The target is a RidA family protein from Actinomycetes.

Target sequence: MSRRSIEIPGLHHGKAPIPQASLVGPLLVSSGINGLDPDSGTVPETVDGQVSLIFSNIGRILEAAGGAVGDIAKLTFFVRDRAARAVIDPHWVAMFPDAASRPARHTLEQPLADPLLIQCELIAYVAAL

Starting minibinder sequence: NNNSSYLSKSEKENMLKVAKLGYASAKKSYKAKGLDIKKAVSDYEDILKFIEAMHKGDQEEADRLLAEFLAKQ

Computed backbone of the complex, before any changes:
Amino acid sequence: MSRRSIEIPGLHHGKAPIPQASLVGPLLVSSGINGLDPDSGTVPETVDGQVSLIFSNIGRILEAAGGAVGDIAKLTFFVRDRAARAVIDPHWVAMFPDAASRPARHTLEQPLADPLLIQCELIAYVAAL
Amino acid sequence: NNNSSYLSKSEKENMLKVAKLGYASAKKSYKAKGLDIKKAVSDYEDILKFIEAMHKGDQEEADRLLAEFLAKQ
């Protein structure tokens, strides 16, 4: 089996024994991606702070897996409040500026464990592998 | 001092990194439109303004800035 756990220093799920992502051949699938700052260990109180960190943490996961932004097939967002979609949009356009080459995107409203206002999941196909 | 939150240096650095990752993944599309990395940096600066308005609680300004940003894309 060619499965590898992707770990990123400073990113964690508390005491849960799960990696940030799992790479099976070229298929990269993340666990919950949170607005956790890997340097300070904190989650911002605002949705805009958490969204900013989610997008940079996506970048960290891709780098650790040997992938690139262009390998992302889908992002799924879990939000307490649909208003978060307006905050996601500018970051989304910044990461995927070519409208003809964007991943799939879906947003689901649901409860999240405190202090999370938003969480993300990623599916990517790492073409270089 | 009426705003209790603002973007940190680390948060700004992370946002710029995201904009650069977007540019790197779309270099051909940028070149075809006569654009370069300056567009990505400009978009980053516009996103910063939107985020600052959100942190200040000025929702009317935040909505205006978001609409302007999306219209330029």

All structures and binding effects here are predicted by computation, and none is measured.

What is the verdict on changing the binder's phenylalanine 50 to tyrosine, at a second-helix position resting on the target's Val87 and Pro90: a help, a hindrance, or neither?

Prediction: A hindrance, so the starting design remains the reference, the best so far. Tyr50 keeps Pro90 but loses Val87, and the binder's Ser25 leaves the target's Val69. The added hydroxyl may be unwelcome against this nonpolar patch.

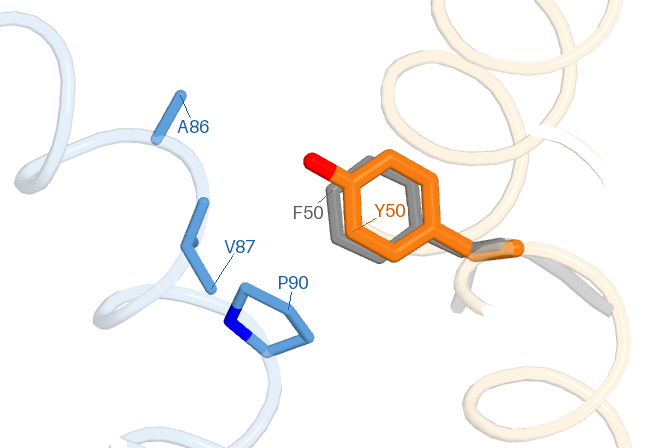
Phenylalanine 50 to tyrosine, with the old side chain in gray, the new one in orange, and the target's Ala86, Val87 and Pro90 in blue. Here and below, any dashes link polar atoms that lie close in one sampled model; only those that persist from model to model count as bonds in the text.

True or false: changing serine 5 to tyrosine, at a binder loop position with no steady target contact, weakens binding?

Prediction: False, modelled binding is far stronger, and this design becomes the reference. Tyr5 lies against the target's Pro90, and the binder shifts. Its Glu11 meets the target's Gly49 and Ser52, and its Asn14 hydrogen-bonds to Ser52, while its Ser25, Ala26 and Ser29 lose their contacts. Aromatic rings stack well on proline, which plausibly anchors the loop.

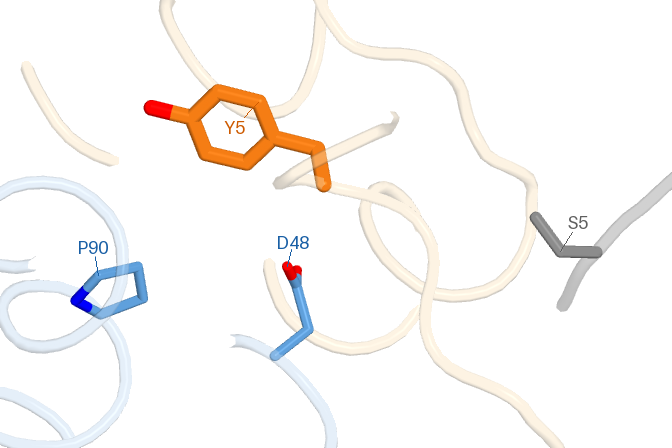
Serine 5 to tyrosine near the target's Asp48 and Pro90, with the old binder overlaid on the new pose.

Is binding better, worse, or the same after changing leucine 21 to arginine, where the binder's first helix meets the target's Val69?

Prediction: Far worse than the reference. The binder can no longer be placed on the target with confidence. A long, charged side chain is probably a poor substitute for leucine against a nonpolar valine.

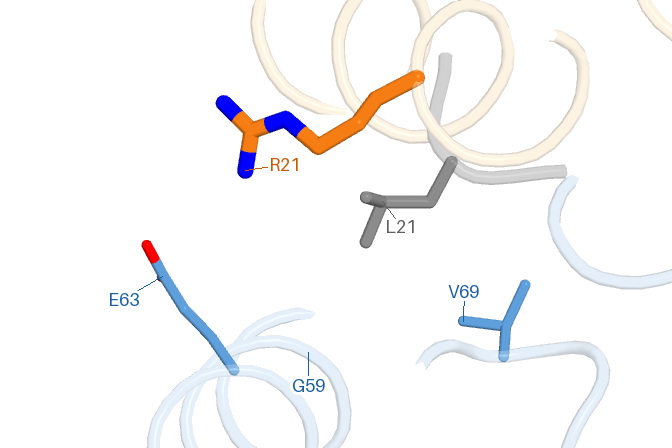
Leucine 21 to arginine, overlaid on the reference pose, with the target's Gly59, Glu63 and Val69.

Does changing asparagine 3 to glycine, where the binder's loop only grazes the target's Asp48, help binding, hinder it, or do neither?

Prediction: It helps, and the new reference carries both Gly3 and Tyr5. Gly3 has no steady contact, so the benefit seems indirect, perhaps through a more flexible loop. The binder's Lys17 moves away from the target's similarly charged Arg60, and the binder's Gln73 switches its hydrogen bond from the target backbone at Ala99 to that at Pro97.

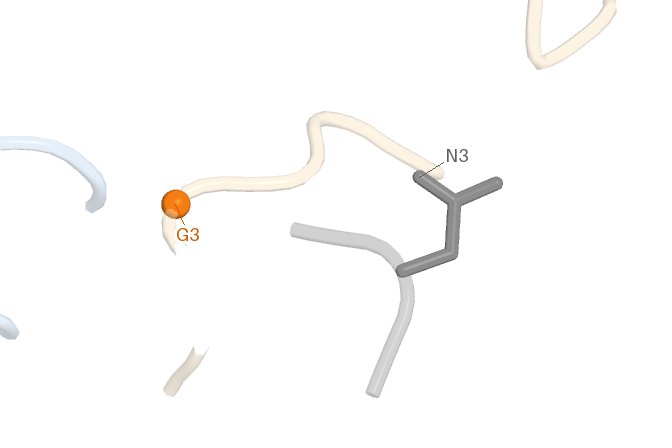
Asparagine 3 to glycine, with the old binder overlaid on the new pose and no target residue near enough to draw.

True or false: changing the binder's tyrosine 5 to arginine, replacing the loop's ring on the target's Pro90, makes a weaker binder?

Prediction: True, it is expected to be weaker, and Tyr5 stays. Arg5 contacts the target's Ala86 and hydrogen-bonds to its backbone, while the binder's Gln73 returns from the target's Pro97 to Ala99. The new hydrogen bond apparently does not repay the lost ring packing.

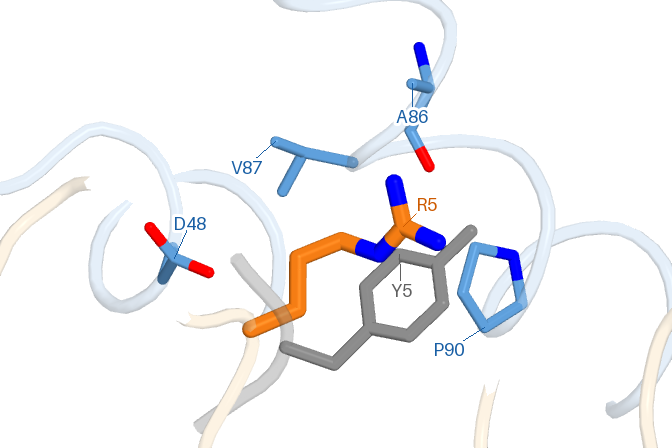
Tyrosine 5 to arginine, with the target's Asp48, Ala86, Val87 and Pro90.

Is the design better, worse, or the same with aspartate 43 changed to glutamine, where the binder's second helix brushes the target's Pro97?

Prediction: Far worse than the reference. Gln43 only skims the target's Pro97 and Asp98, which explains little. Elsewhere, the binder's Gln73 loses its hydrogen bonds to the target's Pro97 and Arg102, and the binder's Lys17 again nears the target's Arg60. These indirect effects may account for the loss.

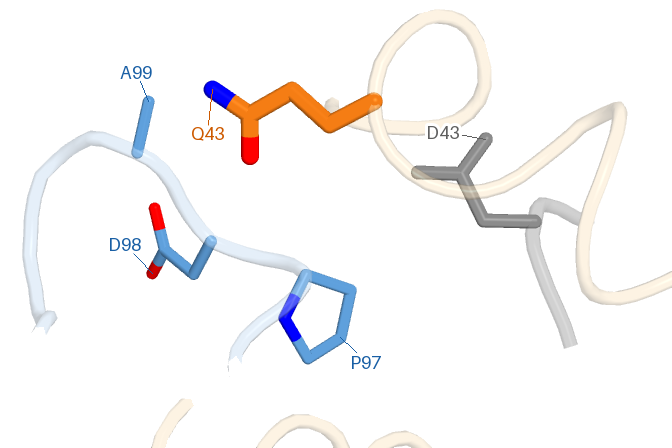
Aspartate 43 to glutamine near the target's Pro97, Asp98 and Ala99, with the old binder overlaid on the new pose.

Would you call changing alanine 19 to leucine, where the binder's first helix lightly touches the target's Ala94, a help, a hindrance, or neither?

Prediction: A large hindrance, and Ala19 stays. No reliable bound arrangement emerges. Both residues are nonpolar, so size is the likely problem: a space that accepts a methyl group may have no room for leucine.

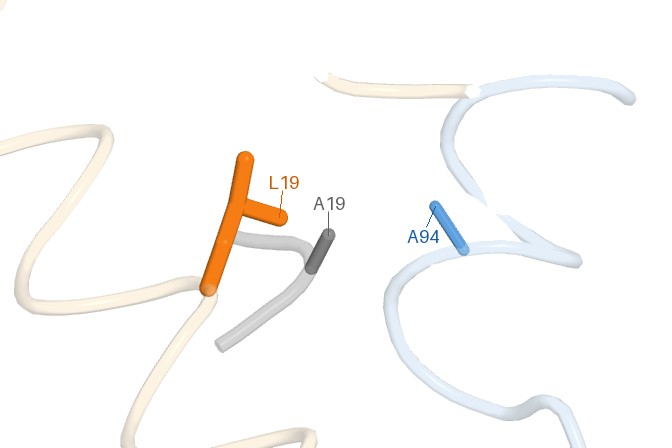
Alanine 19 to leucine, beside the target's Ala94.

True or false: changing glutamine 73 to phenylalanine weakens binding? This last residue of the binder rests on the target's Ala99 and hydrogen-bonds to the target's Arg102 and Pro97 backbone.

Prediction: True, computed binding is far weaker, and Gln73 stays. Phe73 lies against Arg102, but its ring cannot supply either hydrogen bond, a likely cause. The binder's Glu11 also loses a backbone hydrogen bond with the target's Ser52, its Met54 leaves the target's Pro90, and its Lys17 approaches the target's Arg60.

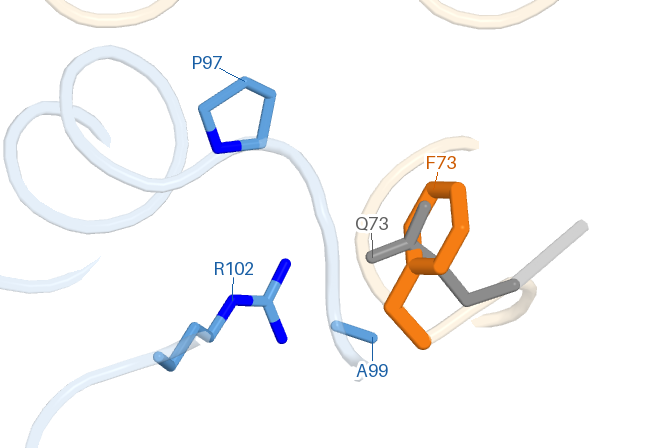
Glutamine 73 to phenylalanine, with the target's Pro97, Ala99 and Arg102.

Can you tell me whether changing asparagine 14 to leucine, where the binder's first helix sits against the target's Ser56, leaves binding better, worse, or the same?

Prediction: Far worse than the reference, with no trustworthy placement of the binder. Leucine is close to asparagine in size but lacks its polar amide, which may be what suits the target's serine.

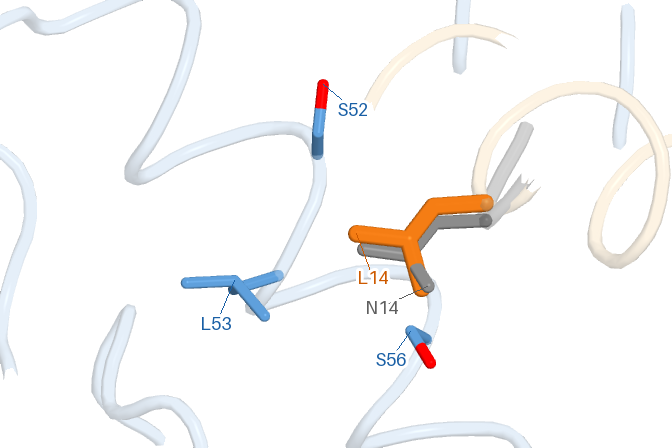
Asparagine 14 to leucine, with the target's Ser52, Leu53 and Ser56.

Is changing tyrosine 30 to arginine, where the binder's first helix just reaches the target's Asp98, a help, a hindrance, or neither?

Prediction: Neither, really, and the reference keeps Tyr30. Arginine could in principle pair with aspartate, but Arg30 makes no steady target contact. This position seems too peripheral for either side chain to contribute much.

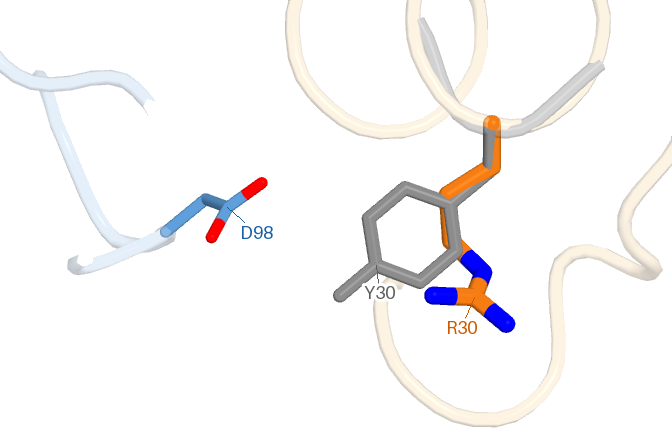
Tyrosine 30 to arginine, near the target's Asp98.

True or false: changing methionine 54 to arginine, where the binder's second helix presses on the target's Pro90, makes binding weaker?

Prediction: True, modelled binding weakens, and Met54 stays. Arg54 forms a salt bridge with the target's Asp48 and touches its Val87. The binder shifts, bringing its Ala26, Ser29 and Tyr30 onto the target's loop at Pro97 and Asp98. However, its Glu11 loses packing against the target's Gly49 and Ser52, and its Met15 leaves Pro90. The salt bridge seems to come at the cost of more valuable packing.

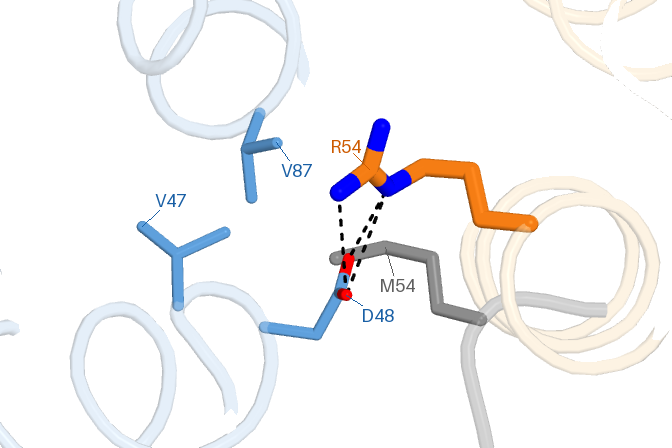
Methionine 54 to arginine near the target's Val47, Asp48 and Val87, with the old binder overlaid on the new pose.

Is binding better, worse, or the same after changing the binder's glutamate 11 to phenylalanine? This first-helix residue sits against the target's Gly49 and Ser52, with a backbone hydrogen bond to the latter.

Prediction: Far worse than the reference. Phe11 keeps only the packing on Ser52, and the binder moves. Its Asn2 reaches the target's Glu45 and its Tyr5 the target's Pro44 and Leu53, but its Met15 and Met54 leave the target's Pro90, and its Ile47 leaves the target's Ala94. The bulky ring may lever the binder off these central contacts.

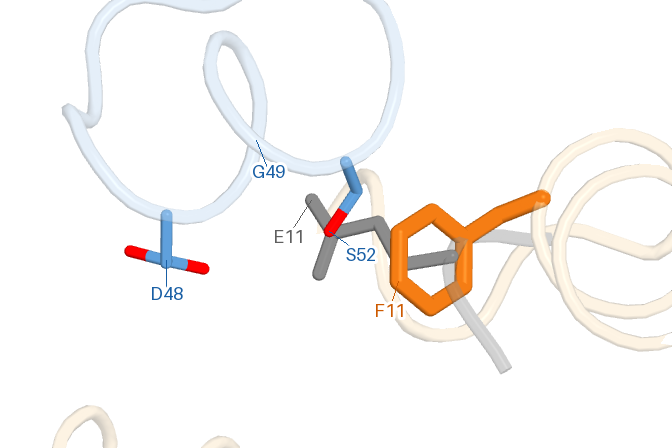
Glutamate 11 to phenylalanine, with the target's Asp48, Gly49 and Ser52.

What is the verdict on changing the binder's asparagine 14 to alanine, trimming the side chain that meets the target's Ser56: a help, a hindrance, or neither?

Prediction: A large hindrance, and Asn14 stays. The binder finds no convincing position on the target. Alanine favors helices, but like leucine it has no amide, which suggests that the polar group matters here.

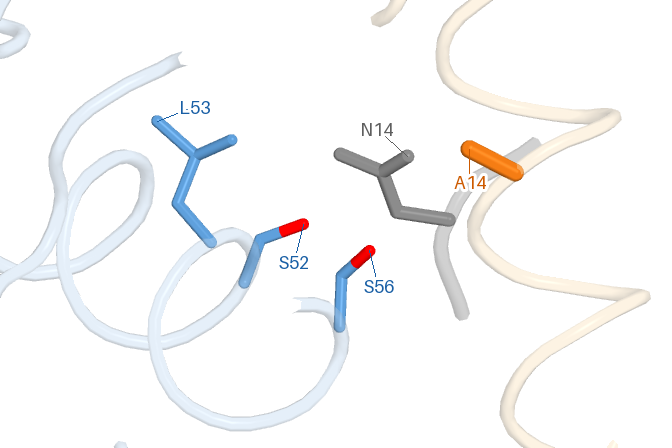
Asparagine 14 to alanine, overlaid on the reference pose, with the target's Ser52, Leu53 and Ser56.

True or false: changing the binder's asparagine 14 to serine, again at the contact with the target's Ser56, weakens binding?

Prediction: True, expected binding is far weaker, and the reference stands. Once more the bound arrangement is uncertain. Serine is polar but shorter, so together with leucine and alanine it suggests that this position needs both the reach and the polarity of asparagine.

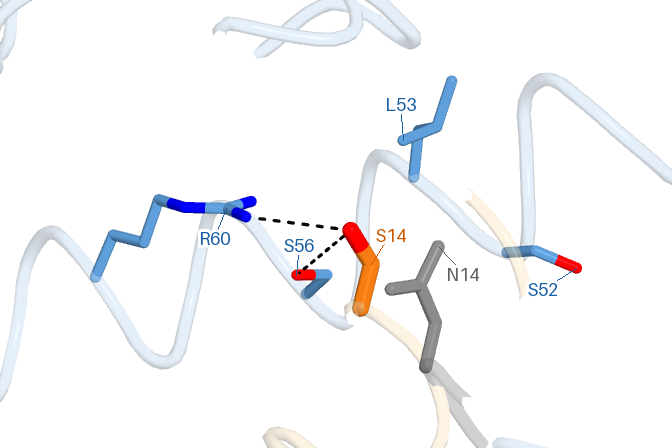
Asparagine 14 to serine, with the target's Ser52, Leu53, Ser56 and Arg60.

Is the design better, worse, or the same with leucine 66 changed to isoleucine, where the binder's third helix covers the target's Pro90 and Val93?

Prediction: Far worse than the reference. Ile66 has no steady target contact, and the binder's Gln73 loses its hydrogen bond to the target's Pro97 backbone. Isoleucine has the same atoms as leucine but branches nearer the backbone, probably putting its bulk out of reach of the patch.

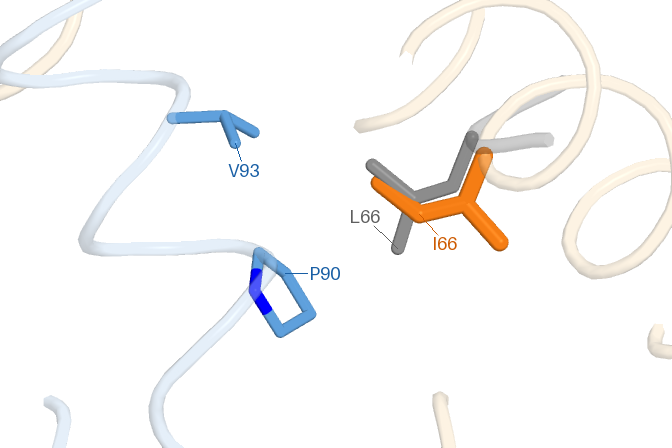
Leucine 66 to isoleucine, with the target's Pro90 and Val93.

Does changing the binder's leucine 66 to phenylalanine, at that same contact with the target's Pro90 and Val93, help, hinder, or do neither?

Prediction: Neither, really, so the reference keeps Leu66. Phe66 holds both contacts and adds the target's Asp89. The binder's Ser25 gains a hydrogen bond to the target's Gly70 backbone, while its Glu11 loses the one with the target's Ser52. Like leucine, phenylalanine branches farther out than isoleucine, which may preserve the fit.

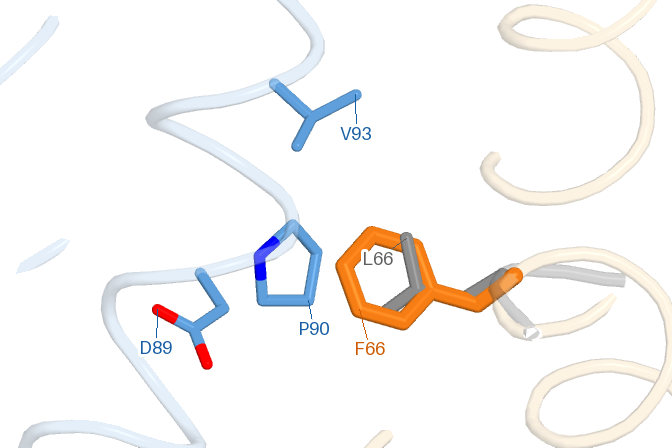
Leucine 66 to phenylalanine, with the target's Asp89, Pro90 and Val93.

True or false: changing the binder's leucine 21 to lysine, at the first-helix contact with the target's Val69, makes a weaker binder?

Prediction: True, it is computed to be far weaker, and Leu21 stays. As with arginine, no dependable complex emerges. The two results suggest that this nonpolar contact does not tolerate a long, positively charged side chain.

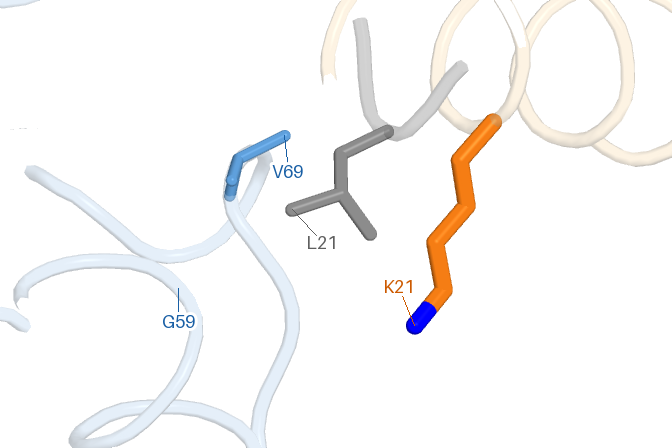
Leucine 21 to lysine, overlaid on the reference pose, with the target's Gly59 and Val69.

Is binding better, worse, or the same after changing the binder's phenylalanine 50 to valine? In the reference, this second-helix ring lies on the target's Pro90 and Val93.

Prediction: Far worse, and Phe50 stays. The binder's placement becomes uncertain. Valine is probably too short to fill the ring's space, and the earlier tyrosine design suggests that the position prefers bulk without a polar tip.

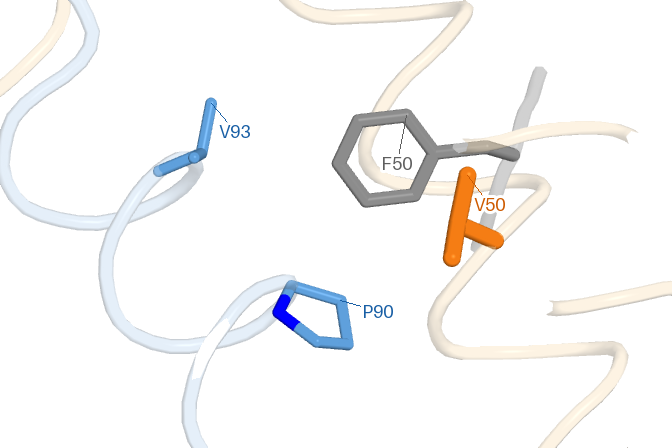
Phenylalanine 50 to valine, with the target's Pro90 and Val93.

Which design comes out best overall?

It combines serine 5 to tyrosine with asparagine 3 to glycine. It is predicted to bind far better than the starting design, and its interface is modelled with confidence.

Final sequence: NNGSYYLSKSEKENMLKVAKLGYASAKKSYKAKGLDIKKAVSDYEDILKFIEAMHKGDQEEADRLLAEFLAKQ

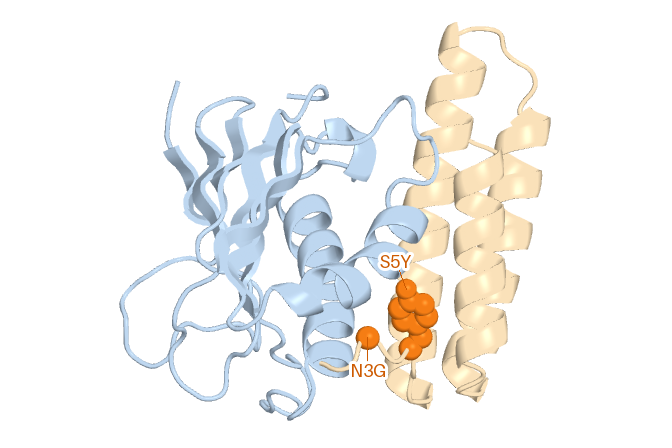
The whole final complex, with the target in pale blue, the binder in pale orange, and the changed binder positions, Gly3 and Tyr5, as orange spheres.

What does this target want from a binder?

The predictions favor nonpolar cover for the target helix around Pro90, Val93 and Ala94, supplied by the binder's Tyr5, Met15, Val18, Ile47, Phe50, Met54, Leu66 and Phe69. Among the side chains tried, they prefer tyrosine at 5, phenylalanine at 50, methionine at 54, and leucine or phenylalanine at 66, plus leucine at 21 against the target's Val69.

Around that core, they favor polar binder residues: Glu11 at the target's Gly49 and Ser52, Asn14 at its Ser56, and Gln73 hydrogen-bonded to its Pro97 backbone and Arg102. The binder's Gly3, Ala19 and Asp43 are also preferred, despite little or no direct contact.

They disfavor positive charge at binder positions 5, 21 and 54, even where it brings a hydrogen bond or salt bridge. They also argue against phenylalanine at 11 or 73, extra bulk at 19, loss of the amide at 14, and side chains that branch near the backbone at 50 or 66.